# Redesigning a minibinder for peptidyl-tRNA hydrolase

The target was peptidyl-tRNA hydrolase from Actinomycetes.

Target sequence: MQLVLLRDKRFPAREVDACEAAARAVVSLLDDPRTAPGGPWHDAVQQWSDKRIRKIVRRASGKRWDDVQALDGVTVSQYPPADAAPGTGPAMVRAFVPAPVHPQPKQIDKLQVAGTNLPADGQSATSDSVVTIEINPRTNMTTGKACAQCGHAAQLAHEAMSTGTDDDRRALENWRRDGFRVRVVTPTVAHWDADIARVRVVDAGFTEFDGPTATTRARW

Starting minibinder: SQAKKVLEELVEKLRAMDDPEAQDDALVDAKKKVGFFIEPGPEALELFGDIAAYYLEKEEAEALDDGLFEIDDALMNGEITIDEAIELIEELIQ

All structures and changes in binding described here were predicted by computer, and none was measured.

1. The first mutant carried D66->Q in the binder's fourth helix, where the aspartate formed salt bridges with the target's R7 and R59. The substitution was predicted to diminish binding, so the starting design remained the parent, the design on which the next mutant was built. The mutant could not be placed on the target with confidence. Glutamine can form hydrogen bonds but has no charge, which probably made it a poorer partner for the two arginines.

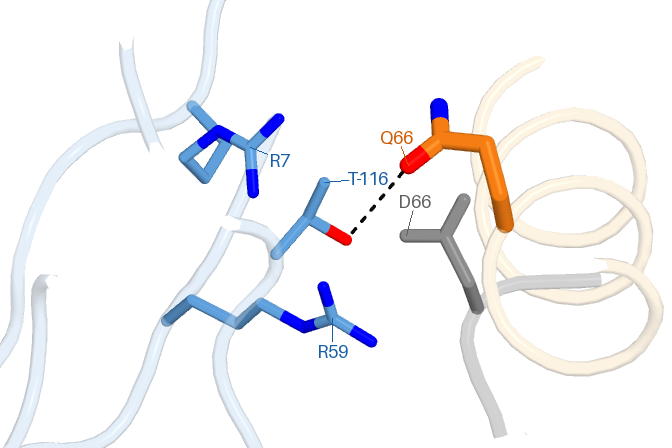
D66->Q beside target R7, R59 and T116, with the old side chain in gray, the new one in orange and the target's residues in blue. Only one of the repeated predictions is pictured each time, with dashes for its possible hydrogen bonds; the description keeps to bonds found in a majority of the models.

2. Next came D65->E + F69->K + E70->W, all in helix 4. D65 made a salt bridge with target R59 and hydrogen bonds with Q112, F69 lay against target R7, R59, A60, S61 and Q112, and E70 paired with target R7 and K9. This mutant was predicted to bind far more weakly and was dropped. No reliable pose emerged, and the blame could not be divided. A lysine among arginines would be expected to meet repulsion, while tryptophan removed a negative charge from the same basic patch.

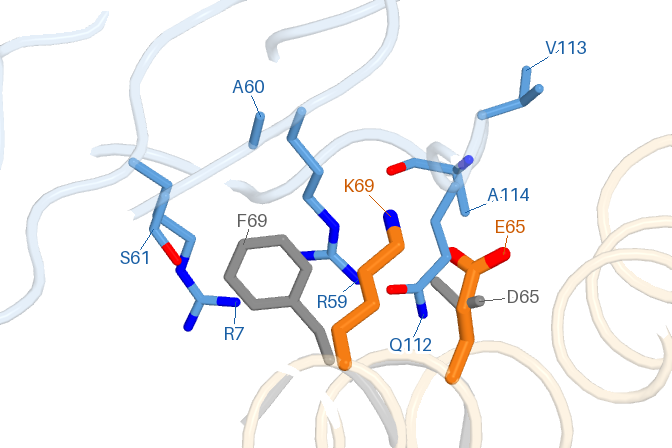
F69->K and D65->E, overlaid on the parent's pose, with target R7, R59, A60, S61 and Q112.

3. E39->F changed a binder loop residue that only grazed the target's V113. The modelled interface improved, and this mutant became the parent. F39 rested against target V113 and G115, although binder I38 lost its contact with target A114 and binder Y55 its hydrogen bond to target D210. A nonpolar side chain plausibly suited this uncharged stretch of target loop better than a carboxylate did.

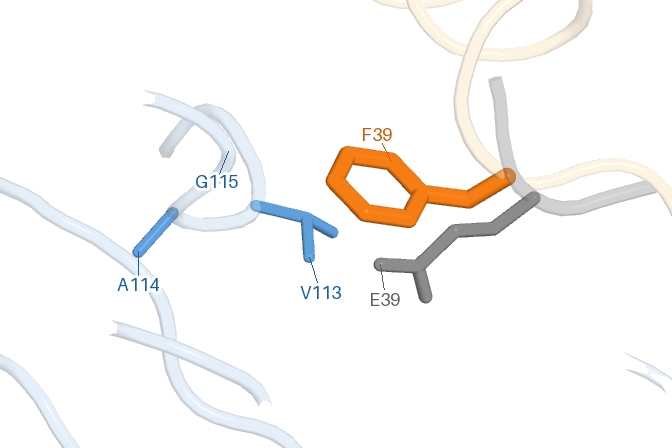
E39->F next to target V113, A114 and G115.

4. D66->E lengthened an acidic side chain by one carbon. In the parent, D66 bridged target R7 and R59 and also hydrogen-bonded to T116. The substitution was predicted to be helpful and was carried forward. E66 kept both salt bridges, though not the hydrogen bond in this model. The extra reach may have let it meet the arginines more comfortably. Glutamine is about as long and had been predicted to hurt, so charge seemed to be the first requirement here.

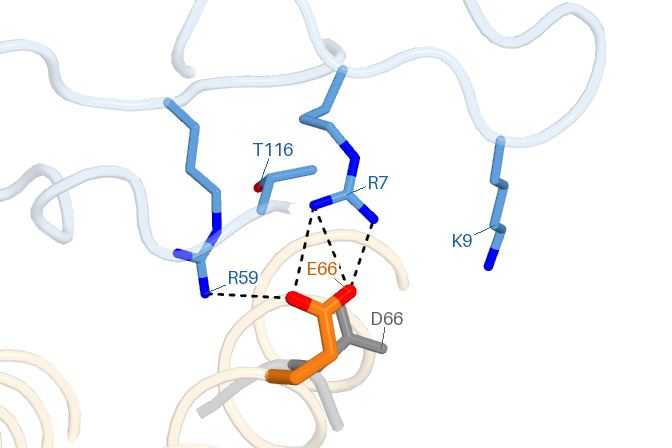
D66->E with target R7, K9, R59 and T116.

5. N77->E altered a helix 4 residue that hydrogen-bonded to the backbone of target K63. It was predicted to be very harmful, and the parent was retained. E77 still made a hydrogen bond to that backbone, while binder D72 stopped packing against target R64. Another acid close to the binder's D72 and D73 may have been unfavorable, but the small change in contacts did not explain so large a loss.

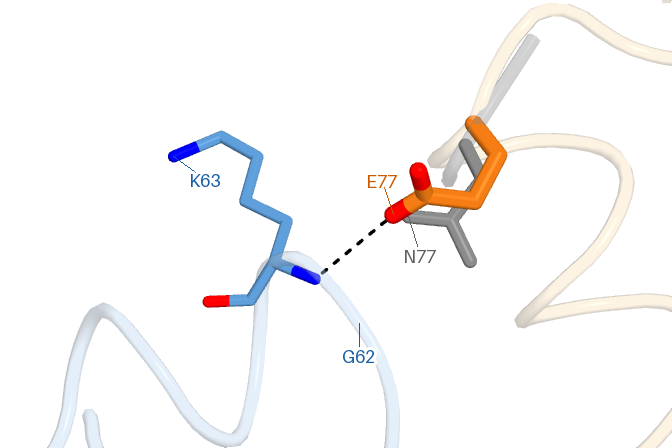
N77->E beside target G62 and K63.

6. G41->L replaced a binder loop glycine that lay at the very edge of contact with target F206. The modelled interface deteriorated sharply, and the substitution was discarded. L41 found no lasting partner, and the binder shifted, bringing its E46, L47 and F48 against target R54, I56 and V113, respectively. Glycine allows backbone shapes that are costly for leucine, so the loop may have needed it to hold the original arrangement.

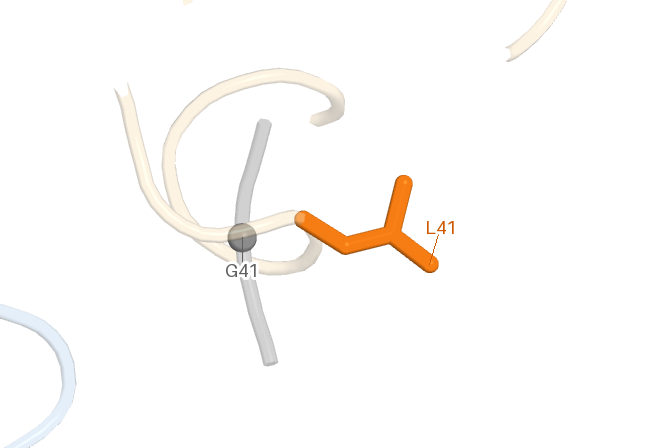
G41->L, with the parent overlaid on the mutant's pose and no target residue near enough to draw.

7. K32->R + D65->F involved two helices. K32, in helix 2, formed a salt bridge with target D109, while D65 held target R59 and Q112 through a salt bridge and hydrogen bonds. The pair was predicted to diminish binding greatly and was not kept. The mutant's position on the target was uncertain. Arginine preserves a positive charge, whereas a phenylalanine side chain can replace none of the aspartate's polar bonds, so D65->F was the likelier cause, though it was not tested alone.

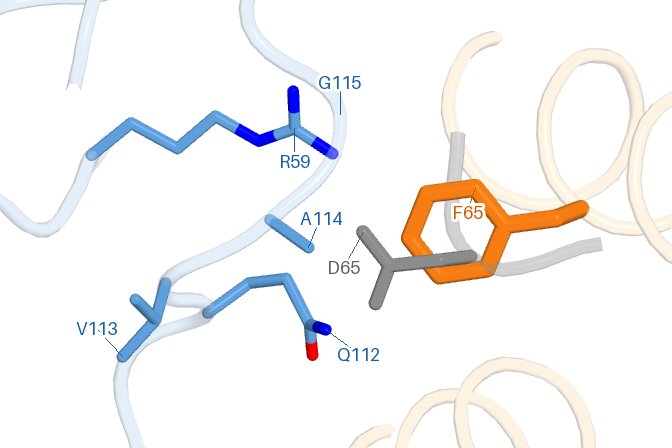
D65->F with target R59 and the stretch from Q112 to G115.

8. Q23->H + F39->N + P40->S combined one change in helix 2 with two in the binder's loop. Q23 had no consistent contact with the target, F39 leaned on target V113, and P40 on target F206. The mutant was predicted to bind more weakly, leaving the parent in place. In a shifted pose, N39 only brushed V113, neither H23 nor S40 engaged the target steadily, and binder D72 no longer packed against target R64. The loop may have suffered from becoming more polar or from losing proline's rigidity.

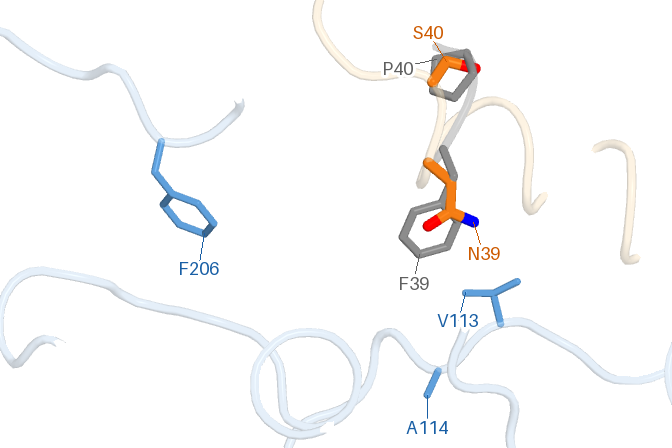
F39->N and P40->S near target V113, A114 and F206.

9. Y55->Q + D72->L + D73->S returned to helix 4. Y55 had no stable partner in this parent, but D72 formed a salt bridge with target R64 and D73 a hydrogen bond with target S61. Together the substitutions were predicted to be highly harmful, and none was adopted. There was no trustworthy pose from which to read new contacts. Removing two acids from a helix facing basic residues was a plausible cause, particularly as leucine cannot form a salt bridge.

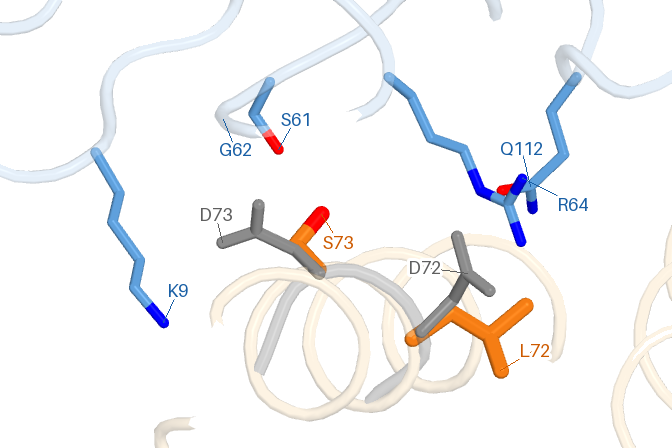
D73->S and D72->L, overlaid on the parent's pose, with target K9, S61, G62, R64 and Q112.

10. I51->G + F69->E + M76->E exchanged three hydrophobic residues of helix 4. I51 touched target F209, F69 occupied its site among target R7, R59, A60, S61 and Q112, and M76 lay along target K63 and R64. Predicted binding was much weaker, so the parent stayed. The binder settled into no convincing position. Any of the three could have contributed, but the result suggested that adding negative charge near basic residues was no substitute for nonpolar packing. Glycine may also have loosened the helix.

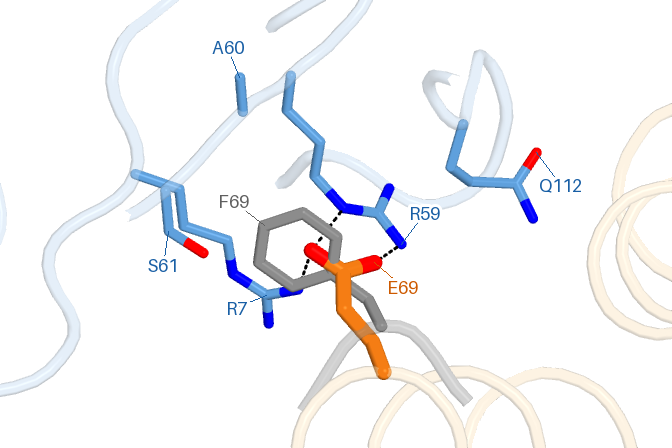
F69->E among target R7, R59, A60, S61 and Q112.

11. E62->L + E70->D + D73->T changed three acids of helix 4. Neither E62 nor E70 held a steady target contact in this parent, and D73 hydrogen-bonded to target S61. The combination was predicted to boost binding and became the new parent. L62 reached target G115, D70 packed against target K9 and formed a salt bridge with it, and T73 sat against S61. Added packing and a better placed charge could both have helped, but no single substitution could be given the credit.

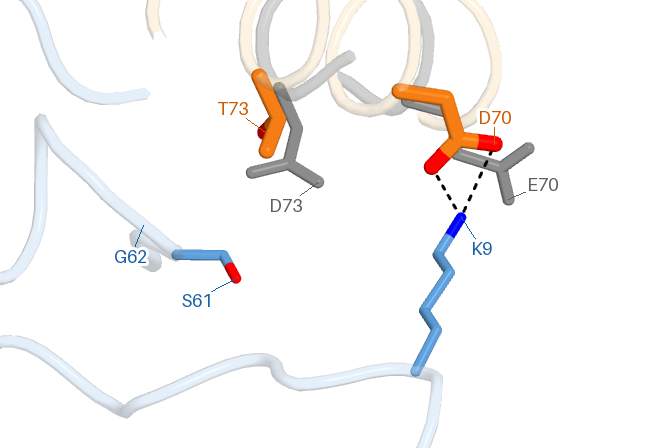
D73->T and E70->D with target K9, S61 and G62.

12. E66->N replaced a glutamate that by now formed salt bridges with target R7, K9 and R59, and both touched and hydrogen-bonded to T116. The modelled interface deteriorated, and E66 was retained. N66 managed only a hydrogen bond to R59, and binder T73 lost its contact with target S61. As with glutamine earlier, a neutral amide appeared unable to stand in for an acid within this cluster of positive charges.

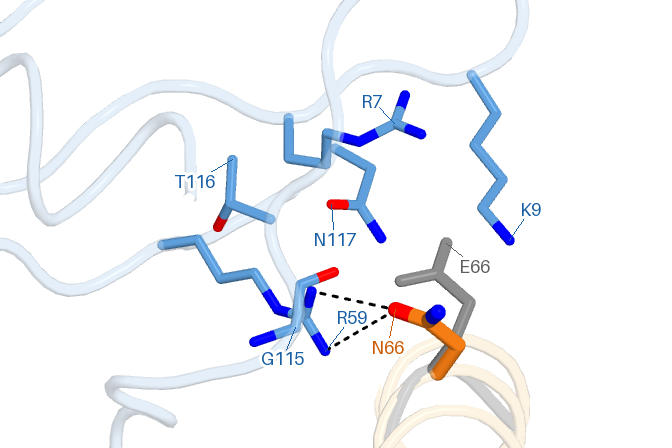
E66->N with target R7, K9, R59 and T116.

13. F39->V put a smaller hydrophobic residue in the binder's loop, where the ring lay against target V113 and G115. The substitution was predicted to be harmless but brought no clear gain, so the parent kept F39. V39 made only glancing contact with target T207. The ring's packing therefore seemed dispensable, and the earlier benefit of E39->F may have come mainly from exchanging a charged residue for a nonpolar one.

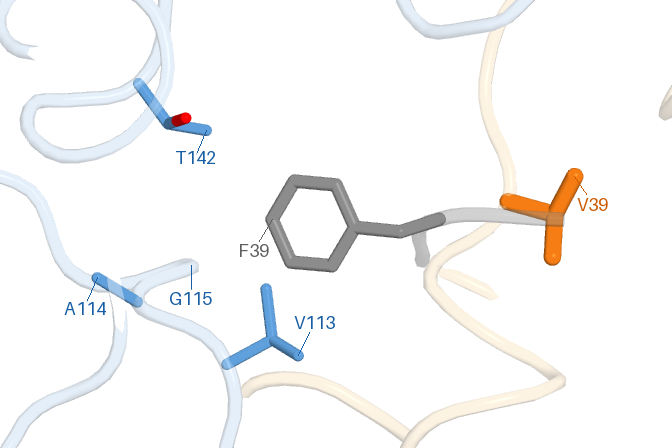
F39->V near target V113, A114 and G115.

14. L62->F + F69->L swapped two side chains within helix 4. L62 touched target G115, and F69 spanned target R7, R59, A60, S61 and Q112. The swap was predicted to diminish binding severely and was set aside. F62 still touched G115, but L69 reached only R7 and R59. Binder D70 gained a salt bridge to target R7, while binder E66 lost its bridge to target K9 and its packing against T116. Leucine probably could not fill the space covered by the flat ring, although an effect of F62 could not be excluded.

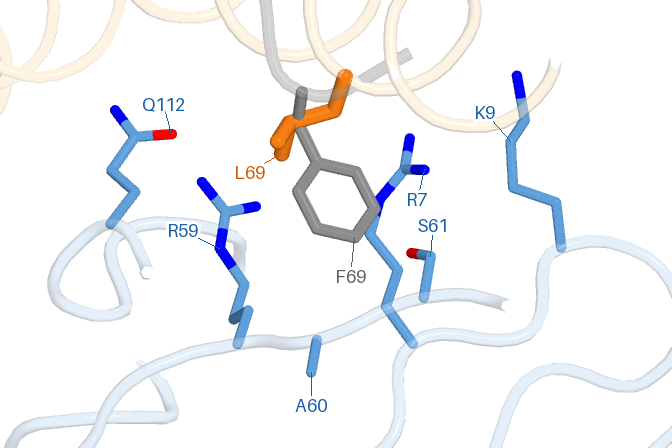
F69->L among target R7, K9, R59, A60, S61 and Q112.

15. L45->S + D70->L + M76->R spanned helices 3 and 4. L45 rested on target F206, D70 paired with target K9, and M76 lay against target K63 and R64. This mutant was predicted to bind much more weakly, and the parent was unchanged. Its placement was too doubtful to assign contacts. Each substitution had a possible cost: serine offered less nonpolar surface, leucine gave up a salt bridge, and arginine brought a positive charge toward two others.

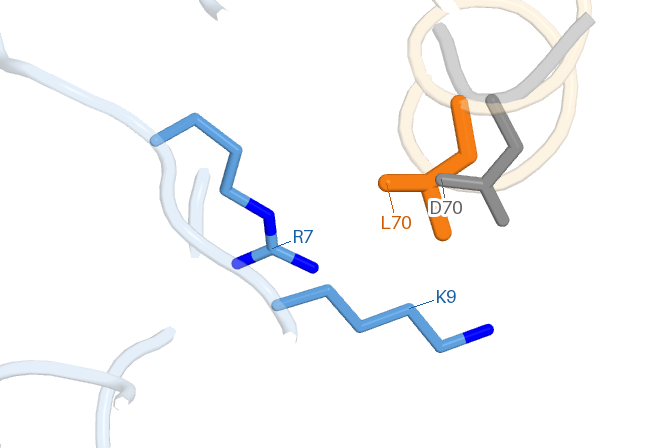
D70->L beside target R7 and K9.

16. I51->N + M76->A changed two helix 4 residues, the first in contact with target F209 and the second with target K63 and R64. The mutant was predicted to bind more tightly, and both substitutions were kept. N51 had no persistent target contact, A76 still touched R64, and binder D25 gained a salt bridge with target K106. A small, helix-friendly alanine may have let the binder settle differently, but the contacts did not clearly explain the gain or show which substitution produced it.

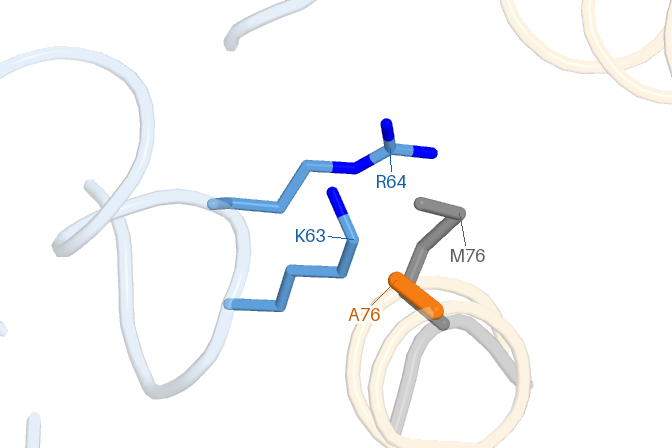
M76->A beside target K63 and R64.

That last mutant was the best design overall. It carried E39->F + I51->N + E62->L + D66->E + E70->D + D73->T + M76->A, had a confidently modelled interface, and was predicted to bind far more tightly than the starting design.

Final minibinder: SQAKKVLEELVEKLRAMDDPEAQDDALVDAKKKVGFFIFPGPEALELFGDNAAYYLEKEEALALDEGLFDIDTALANGEITIDEAIELIEELIQ

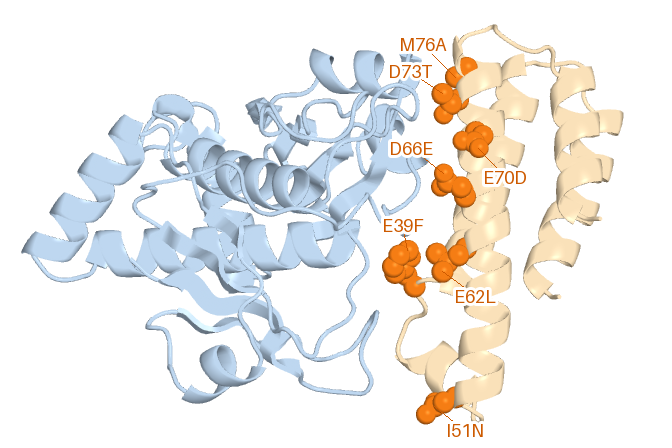
The whole final complex, with the target in pale blue, the binder in pale orange and the side chains that differ from the start as orange spheres.

Against this target, the predictions favored an acidic helix with an aromatic residue at its center. Binder F69 covered target R7, K9, R59, A60, S61 and Q112. Around it, binder D65 paired with target R59, E66 with R7, K9 and R59, D70 with K9, and D72 with R64. The evidence was cleanest at position 66, where glutamate was preferred to aspartate and neutral amides were disfavored. Every mutant that replaced D65, F69 or D72 was predicted to bind far more weakly, though each carried other substitutions too.

Helix 2 supplied further modelled contacts that were little tested, including salt bridges from binder D24 to target R64 and K110, D25 to K106, and K32 to D109. In the binder's loop, the predictions favored a nonpolar residue at 39, with phenylalanine and valine about equal, and glycine over leucine at 41. Binder N51, L62, D70, T73 and A76 were favored only as parts of combinations. The predictions argued against neutralizing the acids that form salt bridges, shrinking or charging the side chain at 69, and placing glutamate at 77. Although this face of the target is basic, negative charge appeared to help only where it met a positive partner directly.